# A helical minibinder for a BAG family chaperone regulator

The starting design is a 63-residue minibinder whose second and third helices lie against a helical face of its target, BAG family molecular chaperone regulator 1-like. Nothing here was measured: every structure and outcome is a computer prediction.

Target sequence: IGEKSNPEEEVELKKLKNLEKSVEKIADHLKELKKELTGIQQGFLYKELQAEALCKLDRKVKATIEQCMKILEEIDTMILPENFKDNRLKRKGLVKKVQAFSAECDTVEENICQETEWLQSTKLALAE

Starting binder: SEEARELLEEARELAEQSPEAAEQFREAVERLAENAGRRSSEDILDFLQRLVKRLKHSVRYSQ

Binder helix 2 meets the target around Glu110 and Glu117, while helix 3 runs past the target's Asp106, Met69, Gln99 and Asp76. Each mutant is made from, and compared with, the best design so far, called the reference. Substituted residues always belong to the binder.

## Along helix 3

Q: Binder Phe47 rests against target Asp106. What does p.Phe47Met do?

A: The predicted effect is neutral, so the starting design remains the reference. Met47 makes no lasting target contact. Binder Arg50 gains a salt bridge to target Glu109 while binder Lys53 loses one to target Glu73, changes that may offset each other.

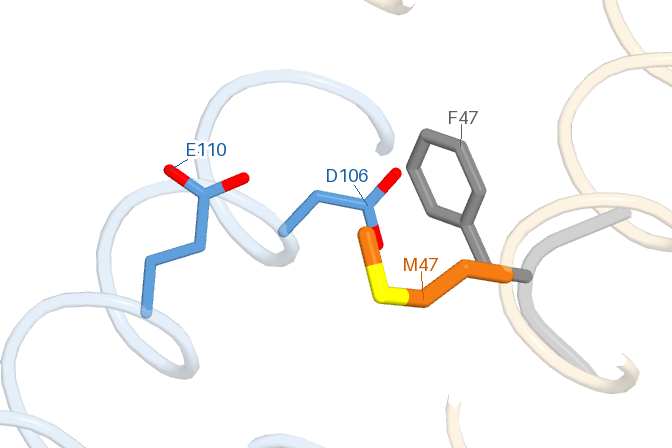
The p.Phe47Met site, with the old side chain in gray, the new one in orange, and target Asp106 and Glu110 in blue. Each close-up shows one of several predicted models, with close polar atoms joined by dashes; the text goes by what most predictions agree on, which may be fewer bonds.

Q: Binder His57 lies against target Leu72 and Asp76, hydrogen bonding to the latter. How does p.His57Leu fare?

A: The modelled interface improves greatly, and this mutant becomes the reference. Leu57 keeps both neighbors without the hydrogen bond, and its nonpolar side chain probably suits target Leu72 better. Binder Gln24 and Arg31 also gain hydrogen bonds, to target Gln99 and the Ala103 backbone respectively.

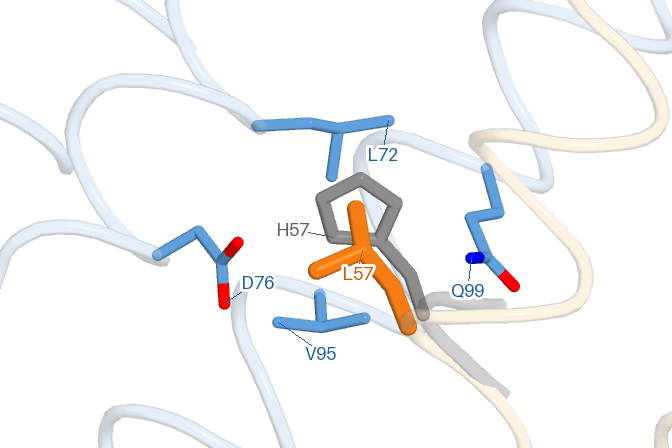
The p.His57Leu site with target Leu72, Asp76, Val95 and Gln99.

Q: With Leu57 in place, binder Phe47 still touches target Asp106. What about p.Phe47Gln?

A: It is predicted to bind worse. Gln47 has no stable contact, and binder Arg31 trades its hydrogen bonds for a salt bridge to target Asp106. Since methionine was tolerated earlier, nonpolar character may matter more here than the contact itself.

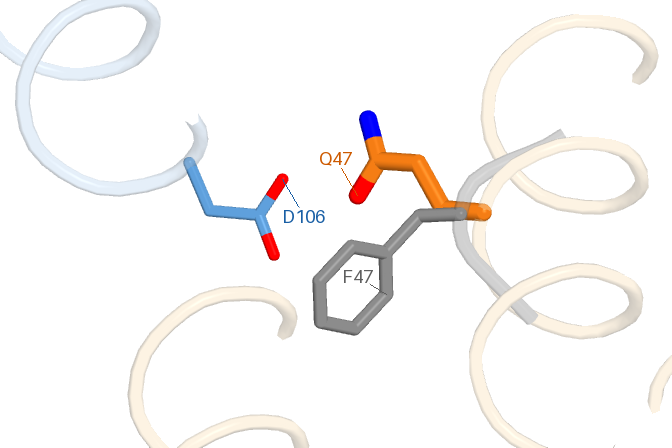
The p.Phe47Gln site with target Asp106.

## Helix 2 and the binder's tail

Q: Binder Arg31 forms a salt bridge with target Glu110, touches Asp106, and hydrogen bonds to Thr107 and the Ala103 backbone. What follows from p.Arg31Glu?

A: The predicted effect is strongly negative. Those interactions vanish, and binder Glu31 and Glu34 both sit near target Glu110, where like charges presumably repel.

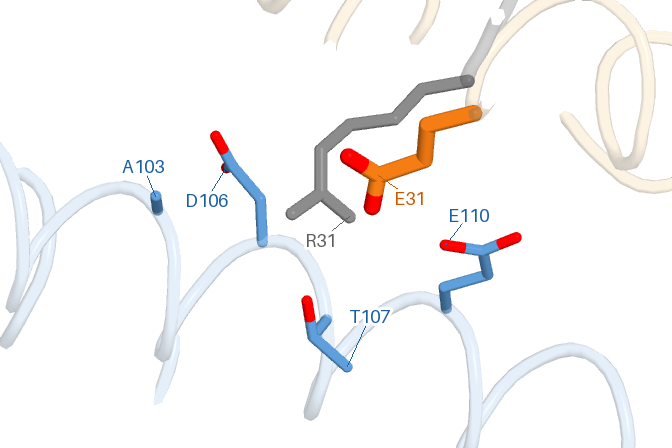
The p.Arg31Glu site with target Ala103, Asp106, Thr107 and Glu110.

Q: Binder Ser62 only grazes target Lys92. Does p.Ser62Tyr change the picture?

A: The mutant is about as likely to bind, by the model, and is not kept. Tyr62 lies against target Val95 and Lys96 and hydrogen bonds to Gln99, but binder Glu20 loses its salt bridge to Lys96, perhaps cancelling the gain.

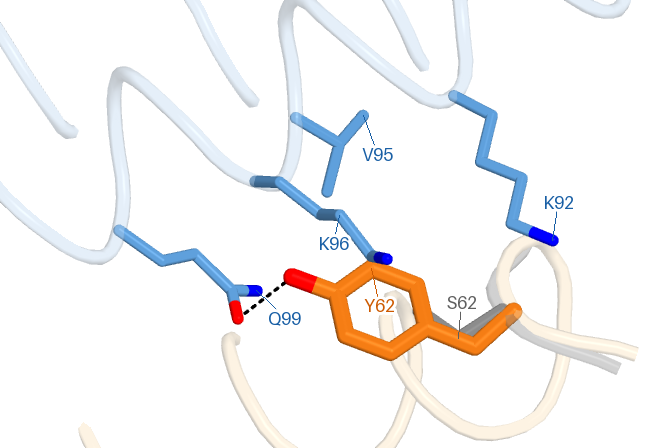
The p.Ser62Tyr site with target Lys92, Val95, Lys96 and Gln99.

Q: Binder Arg38 stretches across target Cys113, Gln114 and Glu117. What is the effect of p.Arg38Ile?

A: The modelled interface holds steady, and the reference stays. The shorter Ile38 touches only Cys113, suggesting that the farther contacts contribute little.

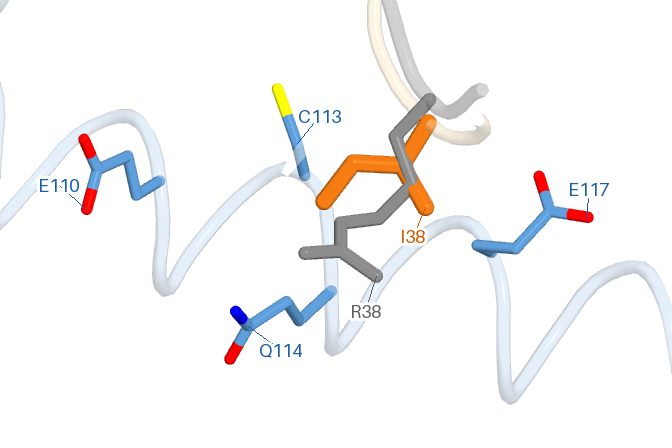
The p.Arg38Ile site with target Glu110, Cys113, Gln114 and Glu117.

Q: Binder Arg31 engages target Ala103, Asp106, Thr107 and Glu110. How does p.Arg31Gln compare with the reference?

A: This substitution is expected to hurt. Gln31 only hydrogen bonds to Glu110, which binder Glu34 again approaches. A neutral side chain seems less costly than an acid, but lacks arginine's charge and reach.

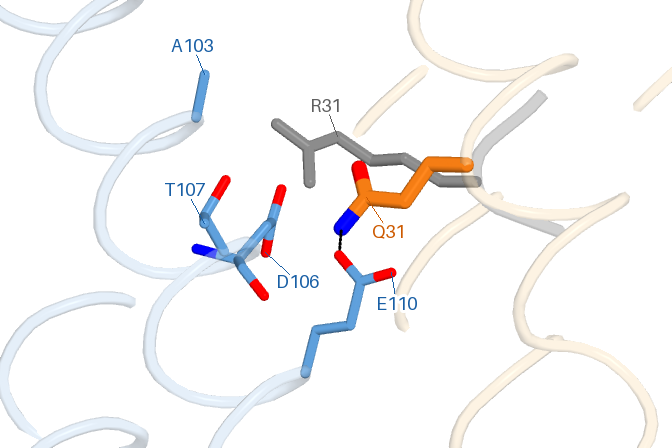
The p.Arg31Gln site with target Ala103, Asp106, Thr107 and Glu110.

## The ends of helix 3 and the preceding loop

Q: Binder Asp43 makes only glancing contact with target Lys62. What happens with p.Asp43Lys?

A: The mutant is less likely to bind, by the model. Lys43 puts a positive charge beside Lys62, so repulsion is the probable cause.

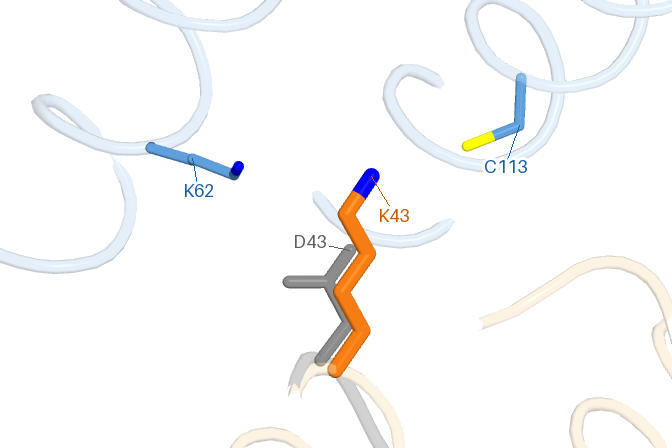
The p.Asp43Lys site with target Lys62 and Cys113.

Q: Binder Tyr61 hydrogen bonds to target Asp76 and nestles against Arg91 and Val95. What does p.Tyr61Arg do?

A: It is predicted to bind far worse. The model cannot place this mutant reliably, so its contacts are unknown. Losing the ring and bringing positive charge toward target Arg91 could both contribute.

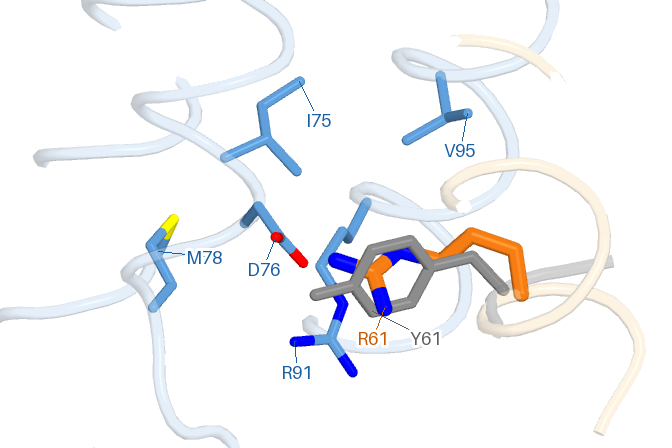
The p.Tyr61Arg mutant overlaid on the earlier design's pose, with target Ile75, Asp76, Met78, Arg91 and Val95.

Q: In the reference, binder loop residue Arg39 forms a salt bridge with target Glu109. How does p.Arg39Phe fare?

A: The modelled interface deteriorates sharply. Phe39 settles against target Glu110 and Cys113, which apparently cannot make up for the lost charge pair.

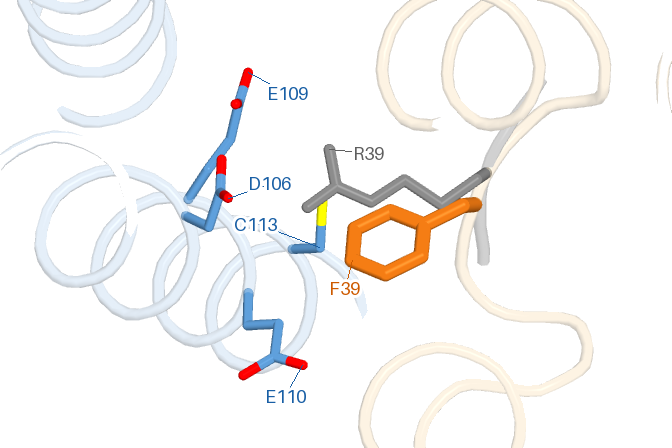
The p.Arg39Phe site with target Asp106, Glu109, Glu110 and Cys113.

Q: What if binder Arg39, the partner of target Glu109, undergoes p.Arg39Asp instead?

A: A large negative effect is predicted. Asp39 holds no target contact, and binder Arg31 and Arg38 each lose some packing. A short acid is probably a poor match for this acidic patch.

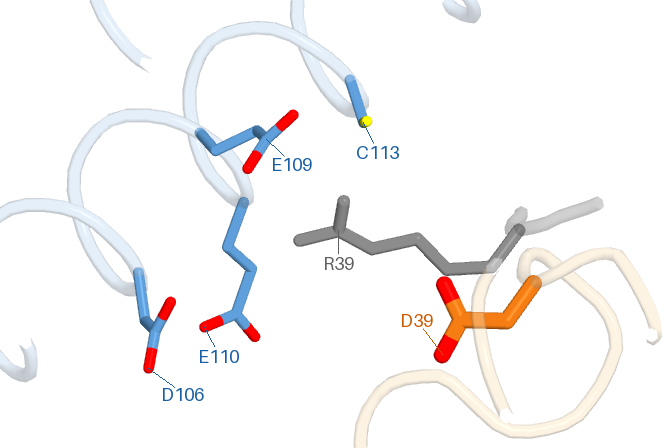
The p.Arg39Asp site with target Asp106, Glu109, Glu110 and Cys113.

## Around target Leu72 and Glu109

Q: Binder Leu57 sits against target Leu72 and Asp76. What comes of p.Leu57Phe?

A: The mutant is much less likely to bind, by the model. Phe57 touches the same residues, and binder Tyr61 even gains contact with target Ile75. The contacts do not explain the drop, though a rigid ring may fit poorly.

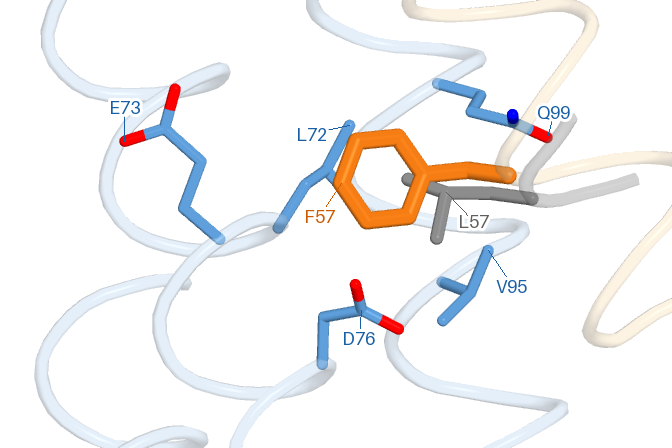
The p.Leu57Phe site with target Leu72, Glu73, Asp76, Val95 and Gln99.

Q: And p.Leu57Tyr, at that same spot beside target Leu72 and Asp76?

A: It is expected to hurt badly. Tyr57 keeps both neighbors, but binder Ser58 loses its hydrogen bond to target Gln99. Histidine, phenylalanine and tyrosine all trail leucine, suggesting that this site prefers an aliphatic shape.

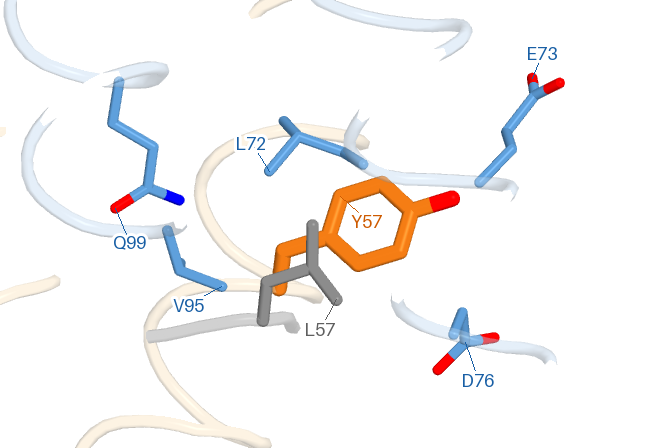
The p.Leu57Tyr site with target Leu72, Glu73, Asp76, Val95 and Gln99.

Q: Binder Arg39 pairs with target Glu109. What is the result of p.Arg39Leu?

A: Predicted binding is far worse. Leu39 finds no steady partner. Aromatic, acidic and aliphatic replacements all give up the salt bridge, making its loss the likely common cause.

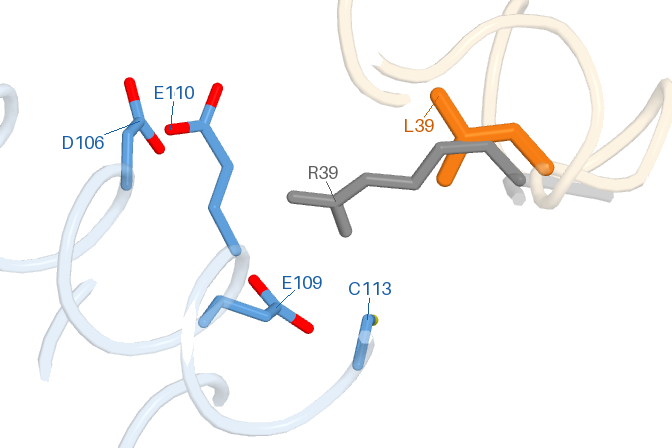
The p.Arg39Leu site with target Asp106, Glu109, Glu110 and Cys113.

## Around target Asp106 and Glu110

Q: Binder Arg54 touches target Met69, forms a salt bridge with Asp106, and has a backbone hydrogen bond with Gln99. What does p.Arg54Pro do?

A: The modelled interface deteriorates severely, and no trustworthy pose emerges. Proline lacks the amide hydrogen needed within a helix, so it probably distorts helix 3.

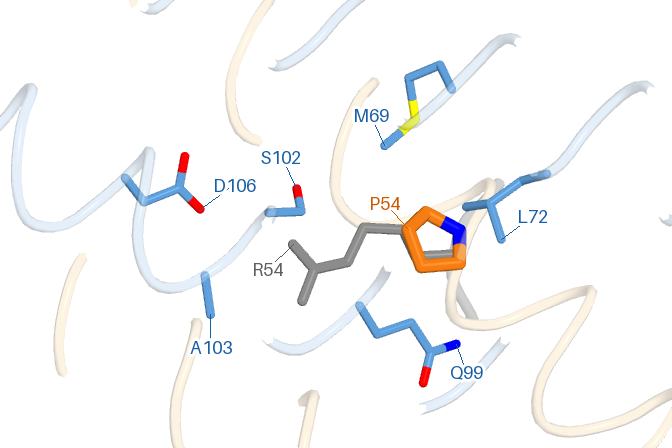
The p.Arg54Pro site with target Met69, Leu72, Gln99, Ser102, Ala103 and Asp106.

Q: Binder Arg50 lies across target Ile65 and Met69 and pairs with Asp106. How does p.Arg50Glu fare?

A: The predicted effect is heavily negative. Glu50 retains only the Met69 contact. Arginine probably suits this spot because its long chain covers nonpolar surface while its tip meets an acid.

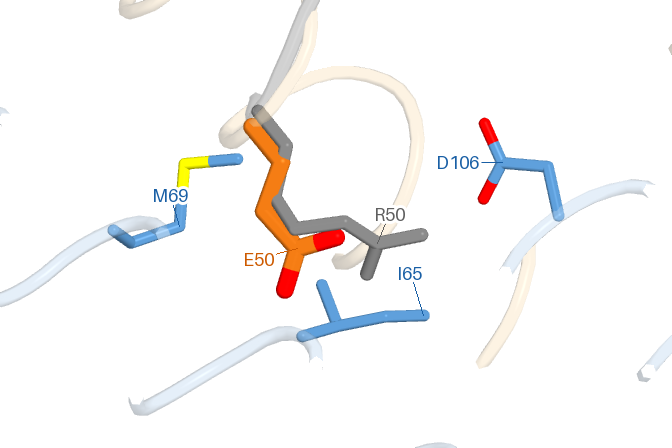
The p.Arg50Glu site with target Ile65, Met69 and Asp106.

Q: Binder Asn35 rests on target Glu110 and hydrogen bonds to it. What about p.Asn35Thr?

A: This mutant is predicted to bind worse. Thr35 scarcely reaches Glu110, and binder Phe47 and Arg50 lose their contacts with target Asp106. The branched side chain may subtly shift how the helices sit.

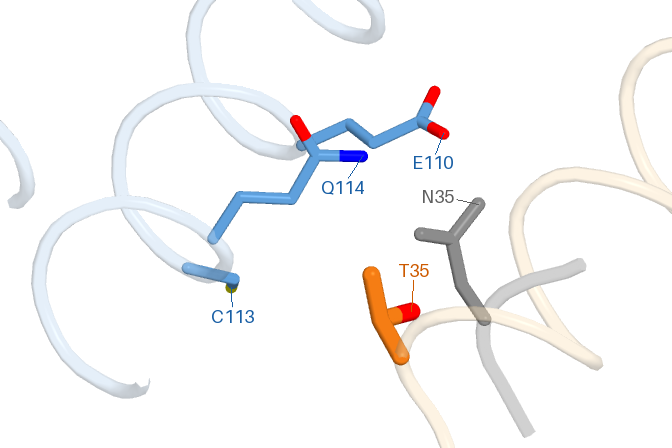
The p.Asn35Thr site with target Glu110, Cys113 and Gln114.

Q: Binder Arg54 spans target Met69, Gln99 and Asp106. What follows from p.Arg54Asn?

A: The modelled interface improves markedly, and this mutant becomes the reference. Asn54 gives up Met69 and the Asp106 salt bridge, but keeps the backbone hydrogen bond and adds a side-chain hydrogen bond and packing with Gln99. A compact amide seems to match Gln99 well, while binder Arg50 still pairs with Asp106.

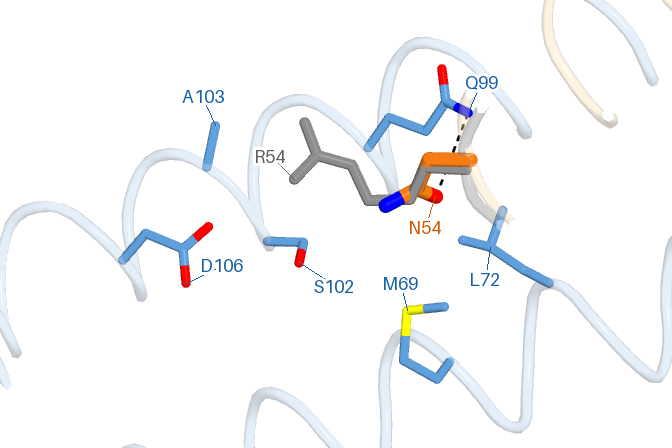
The p.Arg54Asn site with target Met69, Leu72, Gln99, Ser102, Ala103 and Asp106.

## What this target wants

The best design overall is p.Arg54Asn/p.His57Leu. Its interface is modelled with confidence, and it is predicted to bind far better than the starting design.

Final binder: SEEARELLEEARELAEQSPEAAEQFREAVERLAENAGRRSSEDILDFLQRLVKNLKLSVRYSQ

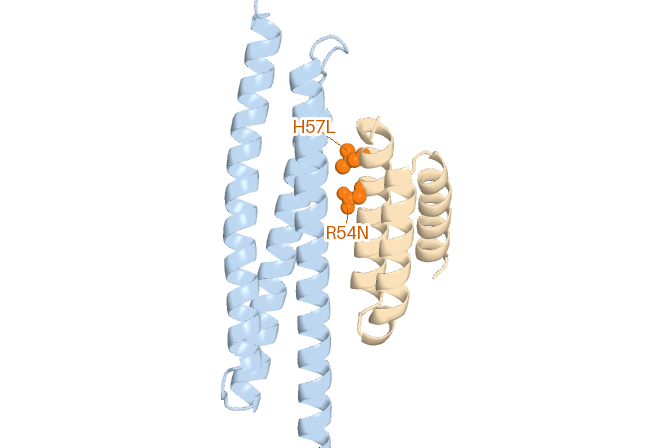
The final complex, with the target in pale blue, the binder in pale orange, and the substituted side chains as orange spheres.

The predictions favor arginine at binder positions 31, 39 and 50, facing the target's acidic Glu110, Glu109 and Asp106, with binder Asn35 also hydrogen bonding to Glu110. Farther along helix 3, they favor a compact amide at 54 beside target Gln99, leucine at 57 against target Leu72, and tyrosine at 61 among target Asp76, Arg91 and Val95. Binder positions 38 and 62 appear more forgiving, as does 47 if it stays nonpolar.

They disfavor acids facing the target's acidic patch, lysine beside target Lys62, rings at binder position 57, arginine at 61, and proline in the middle of helix 3.